A phenylalanine on one of the target's helices is the landmark of this site, and the starting nanobody surrounds it with nonpolar side chains. The target is phosphopantetheine adenylyltransferase from a Clostridiaceae bacterium. All structures here are computed, and every verdict on binding is a prediction drawn from them, not a measurement.

Target sequence: MDRLVYSGTFDPFTNGHLDIALRAAKLCSELIILVLNNADKKSLFSFPERLDMIREIVAEQDNIRVDSWPGLLVDYCEKNKVTAIVRGLRSESDFHYERIMAVNNQKMLPECETIFMTASPEYSYISSTMVRTVASFGGNIDHLVPARIASIVADKMKEC

Starting nanobody: QVQLQESGGGLVQTGGSLRLSCKASGRTSSIDTMAWSRQAPGKQREFVASIEWSDGFTYYSGSVKGRFTVSRDNAKETVYLQMNDLKPEDSAVYYCAALEFLSSEEGKKLKIYWGRGTQVTVSS

Here is the predicted structure of the unmutated complex.
Amino acid sequence: MDRLVYSGTFDPFTNGHLDIALRAAKLCSELIILVLNNADKKSLFSFPERLDMIREIVAEQDNIRVDSWPGLLVDYCEKNKVTAIVRGLRSESDFHYERIMAVNNQKMLPECETIFMTASPEYSYISSTMVRTVASFGGNIDHLVPARIASIVADKMKEC
Amino acid sequence: QVQLQESGGGLVQTGGSLRLSCKASGRTSSIDTMAWSRQAPGKQREFVASIEWSDGFTYYSGSVKGRFTVSRDNAKETVYLQMNDLKPEDSAVYYCAALEFLSSEEGKKLKIYWGRGTQVTVSS
């Protein structure tokens, strides 16, 4: 596998996301962490804020690139010759949604596979929702997000 | 609108246990997460524990992990906080909160509903 994409909204990027990204990067020549911007949703962090945070987190990984895409994931994959899409799974509900998306993506771009990676046990409880919840109450999120972005996330939630 | 009512607070000796309850009512189908926080006199309100409504994932502050357990009964729309091995520093008003993530064109996605609080006093 030459190029993989790990896509998501990453609002914010968590230690669970970082775990998946680092593991996926070991399986390929290049991993693209792809921030999707869904026009139907508003994010806590702006599009540039999310990109900047992820780039800082993975700056020392020489085979990880961070990018953004406003359109369909499969169009990005075709344009960038991506061989597989990586998706993380924490729960059975994740799988139901992700399977539907994977089937649709395969129909649109048959040569691009979808690979599911299960969350490592120590990160399986982490979600962007949990991070936002804990931070909104002034709780300690140091175990939930990479250290470099913990204060940024905490400060953002104080503004809410 | 969501309304929250805490109960179960009181006076207990060090090492003792209490169980707090938080009954949610109103438009409870919109709740994404329930949480407990507390505030002692002269201190800032602090996070205690949370539970995601749909999948039951829990998270605890370091000061209560291993001693407190949050649980839920979705049929009764109630969240519980079981507090064991209580210490004088656990004395506080305990607040229940419900979090709703809203779709918004303007970027505000979080609405927090607060309960009235219940007093927990741990005597030495």
């Amino acid at each position: 596998m030459d190029r993989l994409v790990y896509s998501g909204t990453f609002d914010p990027f968590t230690n669970g996301h970082l775990d998946i990204a680092l593991r996926a990067a070991k399986l390929c020549s290049e991993l693209i962490i792809l921030v999707l911007n869904n026009a139907d949703k508003k994010s806590l962090f702006s599009f540039p804020e999310r990109l900047d945070m992820i780039r800082e987190i993975v700056a020392e990984q020489d085979n990880i690139r961070v990018d953004s895409w406003p359109g369909l994931l499969v169009d990005y994959c075709e344009k960038n010759k991506v061989t597989a899409i990586v998706r993380g799974l924490r729960s059975e509900s994740d799988f139901h949604y992700e399977r539907i998306m994977a089937v649709n993506n395969q129909k649109m771009l048959p040569e691009c596979e979808t690979i599911f990676m299960t969350a490592s046990p120590e990160y399986s409880y982490i979600s962007s929702t949990m991070v936002r919840t804990v931070a909104s109450f002034g709780g300690n999120i140091d175990h939930l997000v990479p250290a470099r972005i913990a204060s940024i996330v905490a400060d953002k939630m104080k503004e809410c | 609108q969501v309304q929250l009512q805490e109960s179960g607070g009181g006076l207990v000796q060090t090492g003792g246990s209490l169980r707090l309850s938080c009954k949610a009512s109103g438009r409870t189908s919109s709740i994404d997460t329930m949480a407990w926080s507390r505030q002692a006199p002269g201190k800032q309100r602090e996070f205690v524990a949370s539970i995601e409504w749909s999948d039951g994932f829990t998270y605890y502050s370091g000061s209560v992990k291993g001693r407190f357990t949050v649980s839920r009964d979705n049929a009764k729309e109630t969240v519980y906080l079981q507090m064991n091995d209580l210490k004088p520093e656990d004395s506080a008003v305990y607040y229940c909160a419900a979090l709703e993530f809203l779709s918004s064109e303007e970027g505000k996605k979080l609405k927090i509903y607060w309960g009235r609080g219940t007093q927990v006093t741990v005597s030495s």

Numbering runs sequentially along each chain, without an antibody scheme. The landmark is target Phe137, met by binder Ala35, Phe47, Ala97, Leu99 and Trp114. Each variant is made from, and compared with, the best design so far, called the working design.

The first swap, K108L, replaces a CDR3 lysine that has no lasting contact with the target. Predicted binding is essentially unchanged, and the swap is set aside. Leu108 rests against target Ser43, Leu44 and Arg132 and forms a backbone hydrogen bond with Ser43, while new polar contacts appear in CDR2. The contacts do not explain why no gain follows.

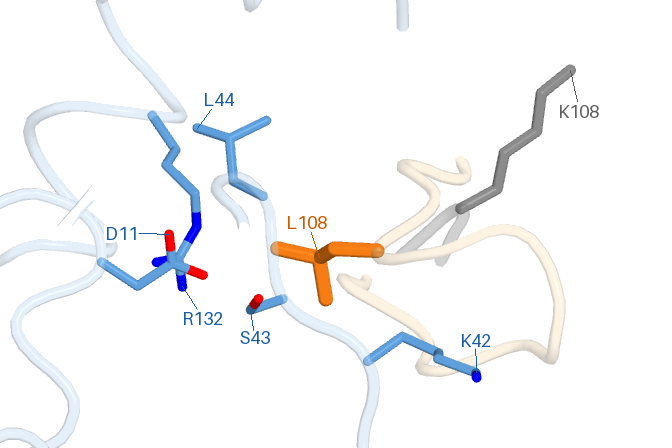
K108L beside target Ser43, Leu44 and Arg132, with the old side chain gray, the new one orange and target residues blue. Dashes in these pictures mark polar contacts in a single prediction; the discussion ignores those that don't recur across predictions.

In CDR2, F57M and Y59I replace two rings: Phe57 grazes target Arg90 and Ser124, while Tyr59 lies across target Tyr125, Met130, Val134 and Leu144. The pair is predicted to impair binding. No reliable binding arrangement emerges, perhaps because isoleucine cannot cover the broad patch beneath the tyrosine.

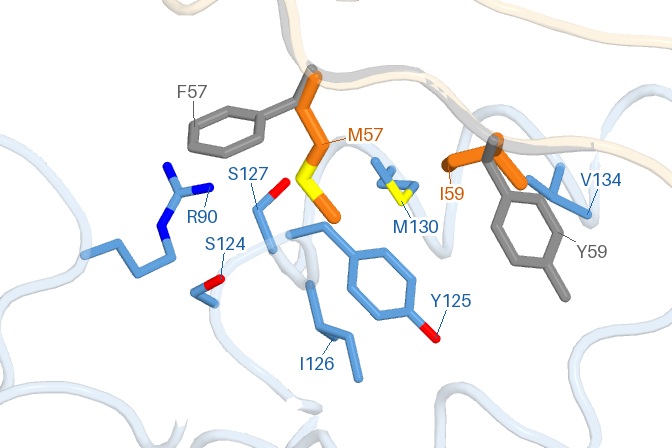
Y59I and F57M, overlaid on the earlier pose, near target Arg90, Tyr125 and Met130.

L99K and S104P alter CDR3, where Leu99 touches target Thr133 and Phe137 and Ser104 has no steady partner. Predicted binding is reduced, and the nanobody's placement becomes uncertain. Burying a charge beside the target's ring could be costly, as could constraining the loop with proline.

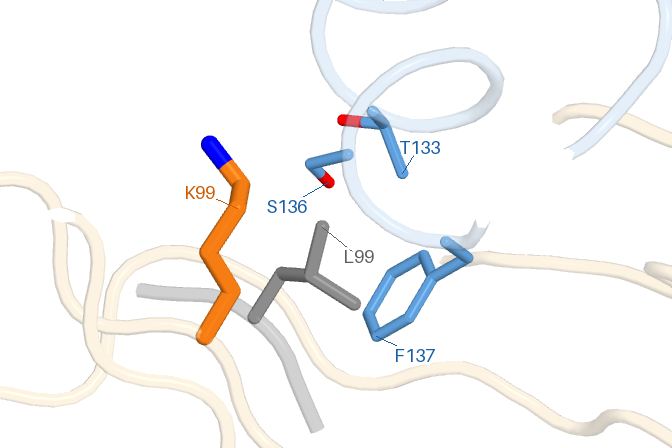
L99K beside target Thr133, Ser136 and Phe137.

E106W and G107W put tryptophans at two CDR3 positions that make no consistent target contact. This variant scores below the working design and yields no dependable complex. The large rings may crowd the loop, or its turn may need glycine's flexibility.

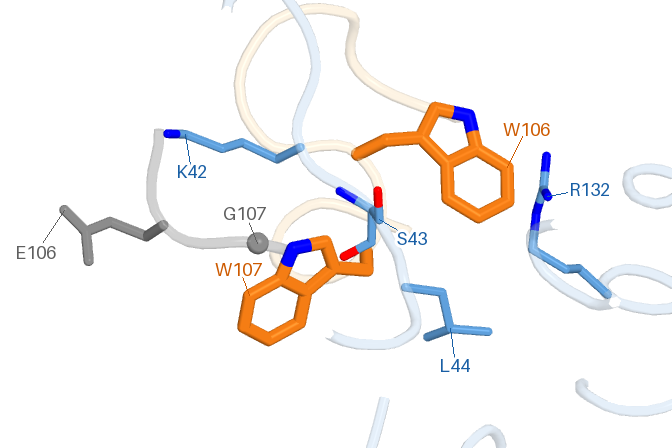
E106W and G107W, overlaid on the earlier pose, near target Lys42, Leu44 and Arg132.

A97Y enlarges a residue lying against target Phe137, while G107Y again replaces the unengaged glycine. Together they are predicted to diminish binding. With no trustworthy pose to inspect, one plausible reason is that tyrosine cannot fit where alanine's methyl group sits.

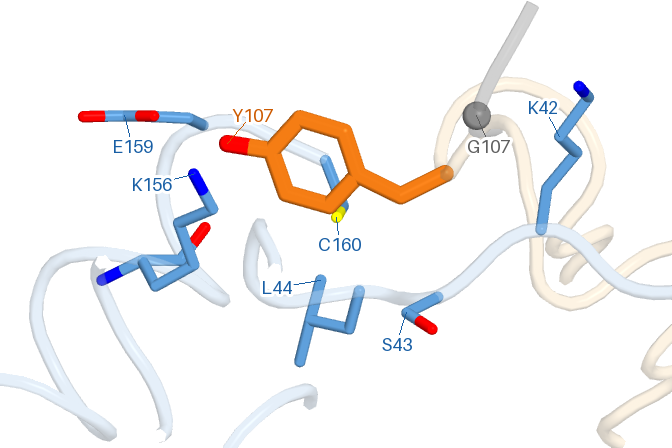
G107Y, overlaid on the earlier pose, near target Ser43, Leu44 and Cys160.

S50T adds a methyl group to a CDR2 serine that just brushes target Thr133. Predicted binding is reduced. The model no longer settles on a clear arrangement, suggesting that this position has little room for a branched side chain.

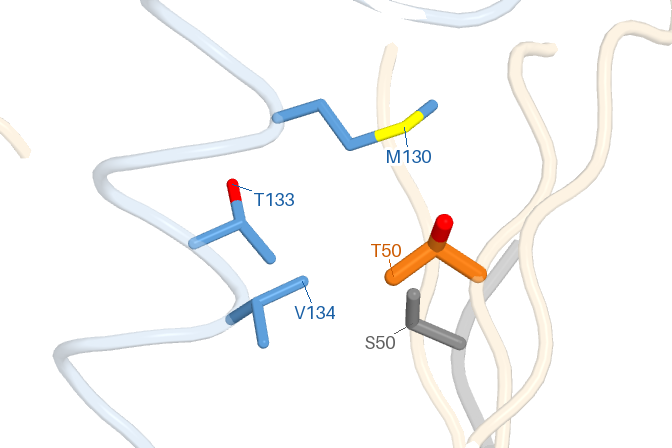
S50T beside target Met130, Thr133 and Val134.

E105P replaces a CDR3 glutamate with no stable hold on the target. The variant scores about level with the working design and is not adopted. Proline finds no partner either, so this position probably contributes little to the interface.

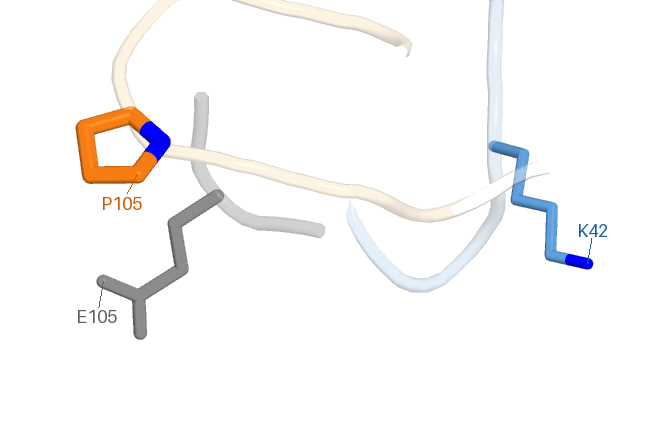
E105P near target Lys42.

F57D puts an acid in place of the ring that skims target Arg90 and Ser124, and S104G trims the unpartnered CDR3 serine. The result scores below the working design, and its pose is uncertain. A nearby arginine may be too little compensation for losing the ring.

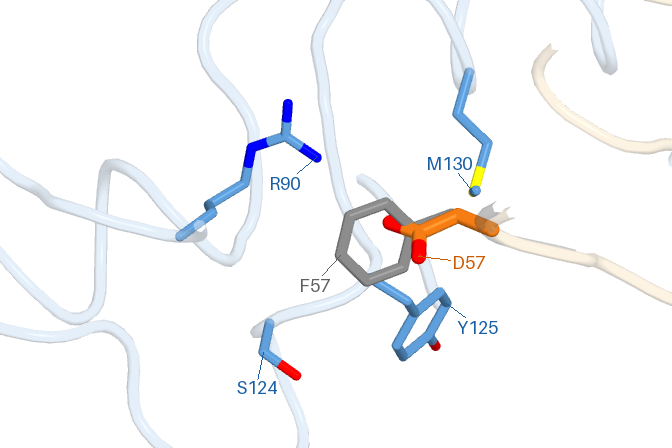
F57D, overlaid on the earlier pose, near target Arg90, Ser124 and Tyr125.

S104G next appears with T33A, which shortens a CDR1 residue resting on target Thr133. Predicted binding is greatly improved, and this becomes the working design. Ala33 still meets Thr133, and Gly104 lightly touches target Lys41. Elsewhere, binder Glu52 gains contact with target Met130, and binder Lys109 with target Cys160. Alanine may let the helix sit more comfortably while glycine relaxes the loop, but their contributions cannot be separated.

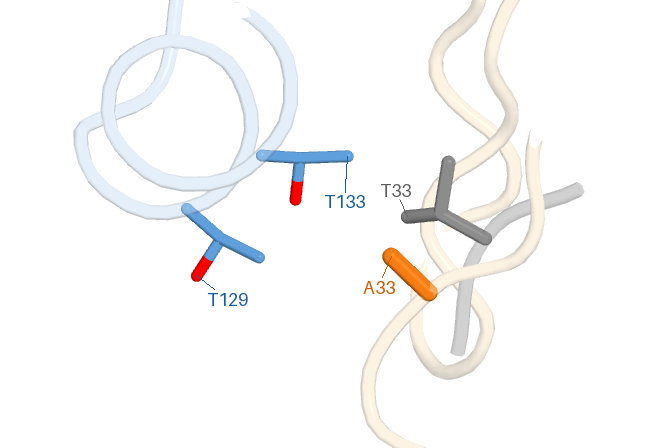
T33A beside target Thr129 and Thr133.

Y59W and L99M change two packing residues: Tyr59 now covers target Met130, Val134 and Leu144, and Leu99 meets target Thr133 and Phe137. These swaps are predicted to impair binding. Both new residues keep those partners, and Trp59 also reaches target His143, so the loss may reflect a poorer fit that the contacts alone do not reveal.

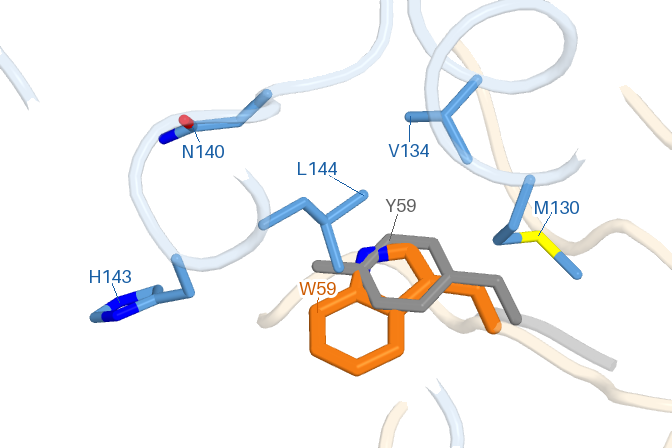
Y59W beside target Met130, Val134, His143 and Leu144.

F101Y adds a hydroxyl to the CDR3 ring lying against target Arg132. It comes with S103A, at a serine that touches target Lys41 and hydrogen-bonds to it backbone to backbone. Predicted binding is sharply reduced. Tyr101 spreads onto target Lys42 and Leu44, but Ala103 loses the hydrogen bond and only brushes the lysines, and binder Glu52 stops packing against target Met130. The loop may have shifted out of a better position.

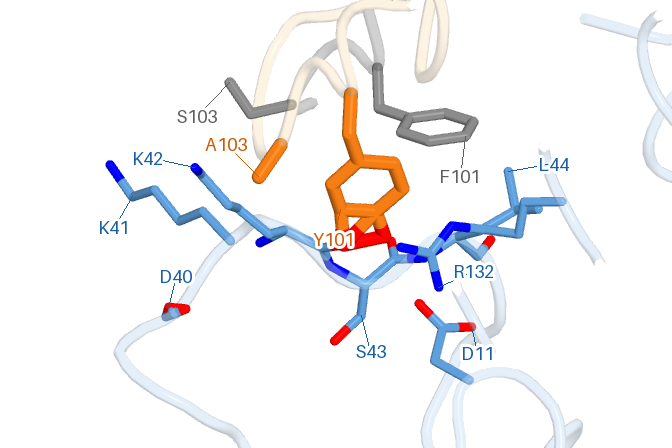
F101Y and S103A near target Lys41, Lys42, Leu44 and Arg132.

E52Y replaces a CDR2 glutamate that lies against target Thr129 and Met130, hydrogen-bonding to Ser127 and the Met130 backbone. Its companion, I112M, changes a CDR3 contact with target Phe137. The variant scores far below the working design, with no convincing pose. Tyrosine may be too bulky here, or flexible methionine may support the target's ring less well.

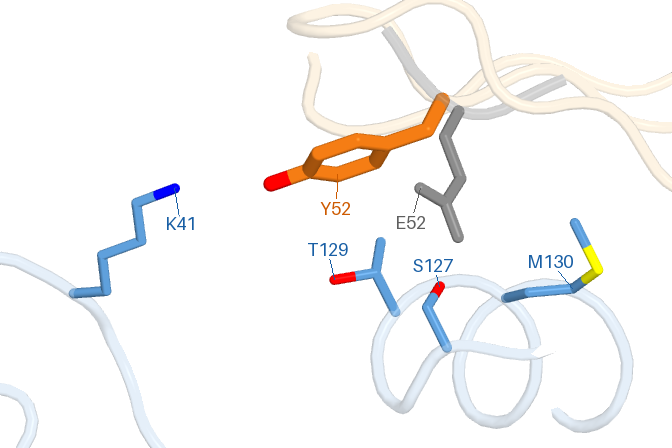
E52Y beside target Ser127, Thr129 and Met130.

F101E exchanges the ring on target Arg132 for an acid, and K108L again replaces the unengaged lysine. The combination is predicted to boost binding, and both swaps are carried forward. Glu101 forms salt bridges with target Lys41 and Arg132, while Leu108 nestles against target Lys41, Leu44 and Arg132 and bonds to the Ser43 backbone. Binder Ser103 gains a hydrogen bond to the backbone of target Lys42, although binder Asp32 loses its salt bridge to that lysine. Charge complementarity is a likely reason for the gain. K108L alone was neutral, but in an earlier design, so the two swaps may cooperate.

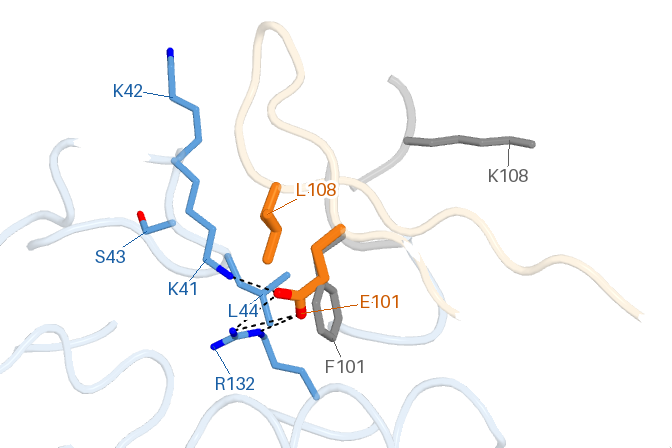
K108L and F101E near target Lys41, Leu44 and Arg132, with the old binder overlaid on the new pose.

F57P and Y59M return to the CDR2 rings, which both touch target Tyr125, with Tyr59 also covering Met130, Val134 and Leu144. Predicted binding is reduced. Pro57 makes only glancing contact, Met59 trades target Tyr125 for His143, and binder Asp55 loses its salt bridge to target Arg90. A looser hold around Tyr125 may be responsible.

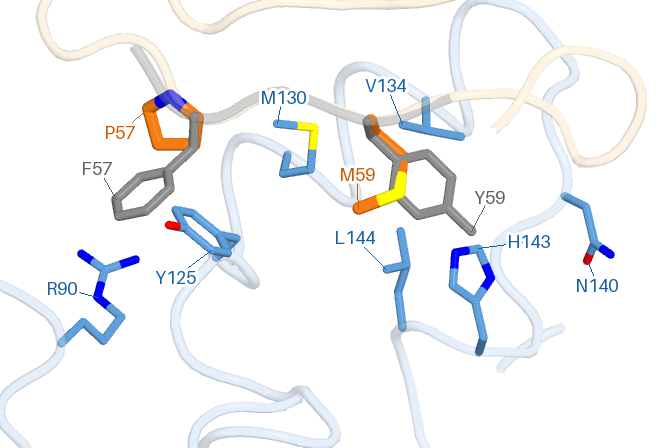
Y59M and F57P near target Arg90, Tyr125, Met130 and His143.

E52I removes the glutamate that hydrogen-bonds to target Ser127 and the Met130 backbone. Predicted binding is improved, and the swap joins the working design. Ile52 gives up those bonds and fits against target Thr129, Met130 and Thr133, while binder Phe57 gains contact with target Ser124. A compact nonpolar group probably suits this spot because it avoids both the cost of burying a charge and the bulk of tyrosine.

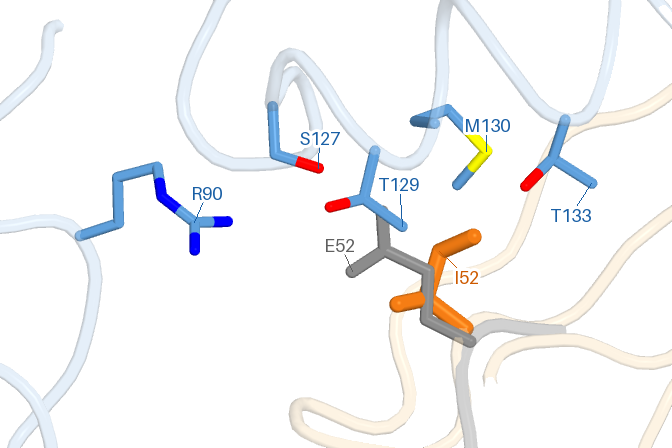
E52I beside target Thr129, Met130 and Thr133.

A33T restores threonine against target Thr133, and Y59T shortens the residue spanning target Tyr125, Met130, Val134 and Leu144. This pair is predicted to diminish binding greatly. Thr33 gains a hydrogen bond to Thr133, but binder Ile52 loses contact there, and Thr59 no longer reaches Val134 or Leu144. The lost packing appears to outweigh the new bond.

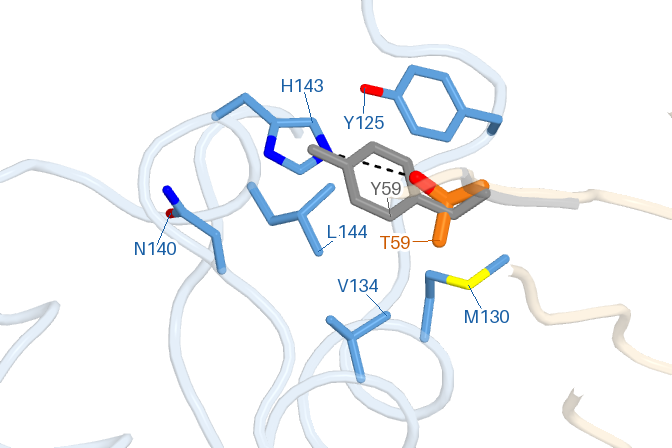
Y59T beside target Tyr125, Met130, Val134 and Leu144.

The best design overall therefore carries T33A, E52I, F101E, S104G and K108L. Its predicted binding is far above that of the starting nanobody, and its interface is modelled with confidence.

Final nanobody: QVQLQESGGGLVQTGGSLRLSCKASGRTSSIDAMAWSRQAPGKQREFVASIIWSDGFTYYSGSVKGRFTVSRDNAKETVYLQMNDLKPEDSAVYYCAALEELSGEEGLKLKIYWGRGTQVTVSS

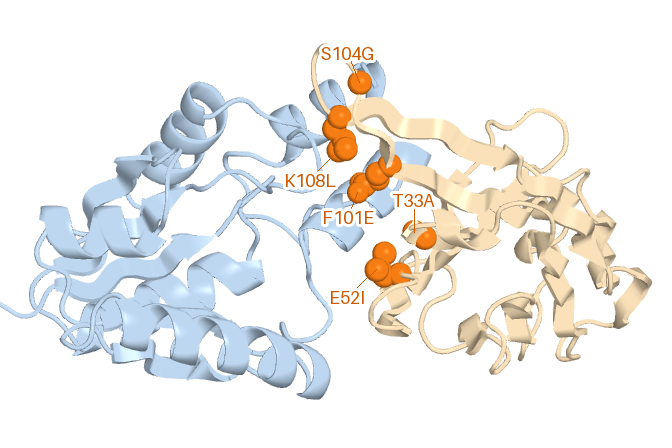
The final complex, with the target pale blue, the binder pale orange and the changed side chains as orange spheres.

Against this target, the predictions favor a nonpolar enclosure for Phe137, built from the binder's small Ala35 and Ala97 and larger Phe47, Leu99, Ile112 and Trp114. Along the same helix, they favor a small residue at binder position 33, a compact hydrophobic one at 52, and rings at 57 and 59, with tyrosine at 59 spanning target Tyr125 to Leu144. The target's basic edges suit acids: binder Glu101 faces Lys41 and Arg132, and binder Asp55 faces Arg90. In CDR3, the preferred loop combines a flexible Gly104 with Ser103 and Leu108, which hydrogen-bond to the target's backbone at Lys42 and Ser43.

The predictions argue against branching at binder position 50. With less certainty, because the swaps came in pairs, they also discourage large rings at 52, 97, 106 and 107, a charge at 99, and replacing Phe57, Tyr59 or Ser103. Added contacts alone are a poor guide, since several variants gain them without any improvement in predicted binding.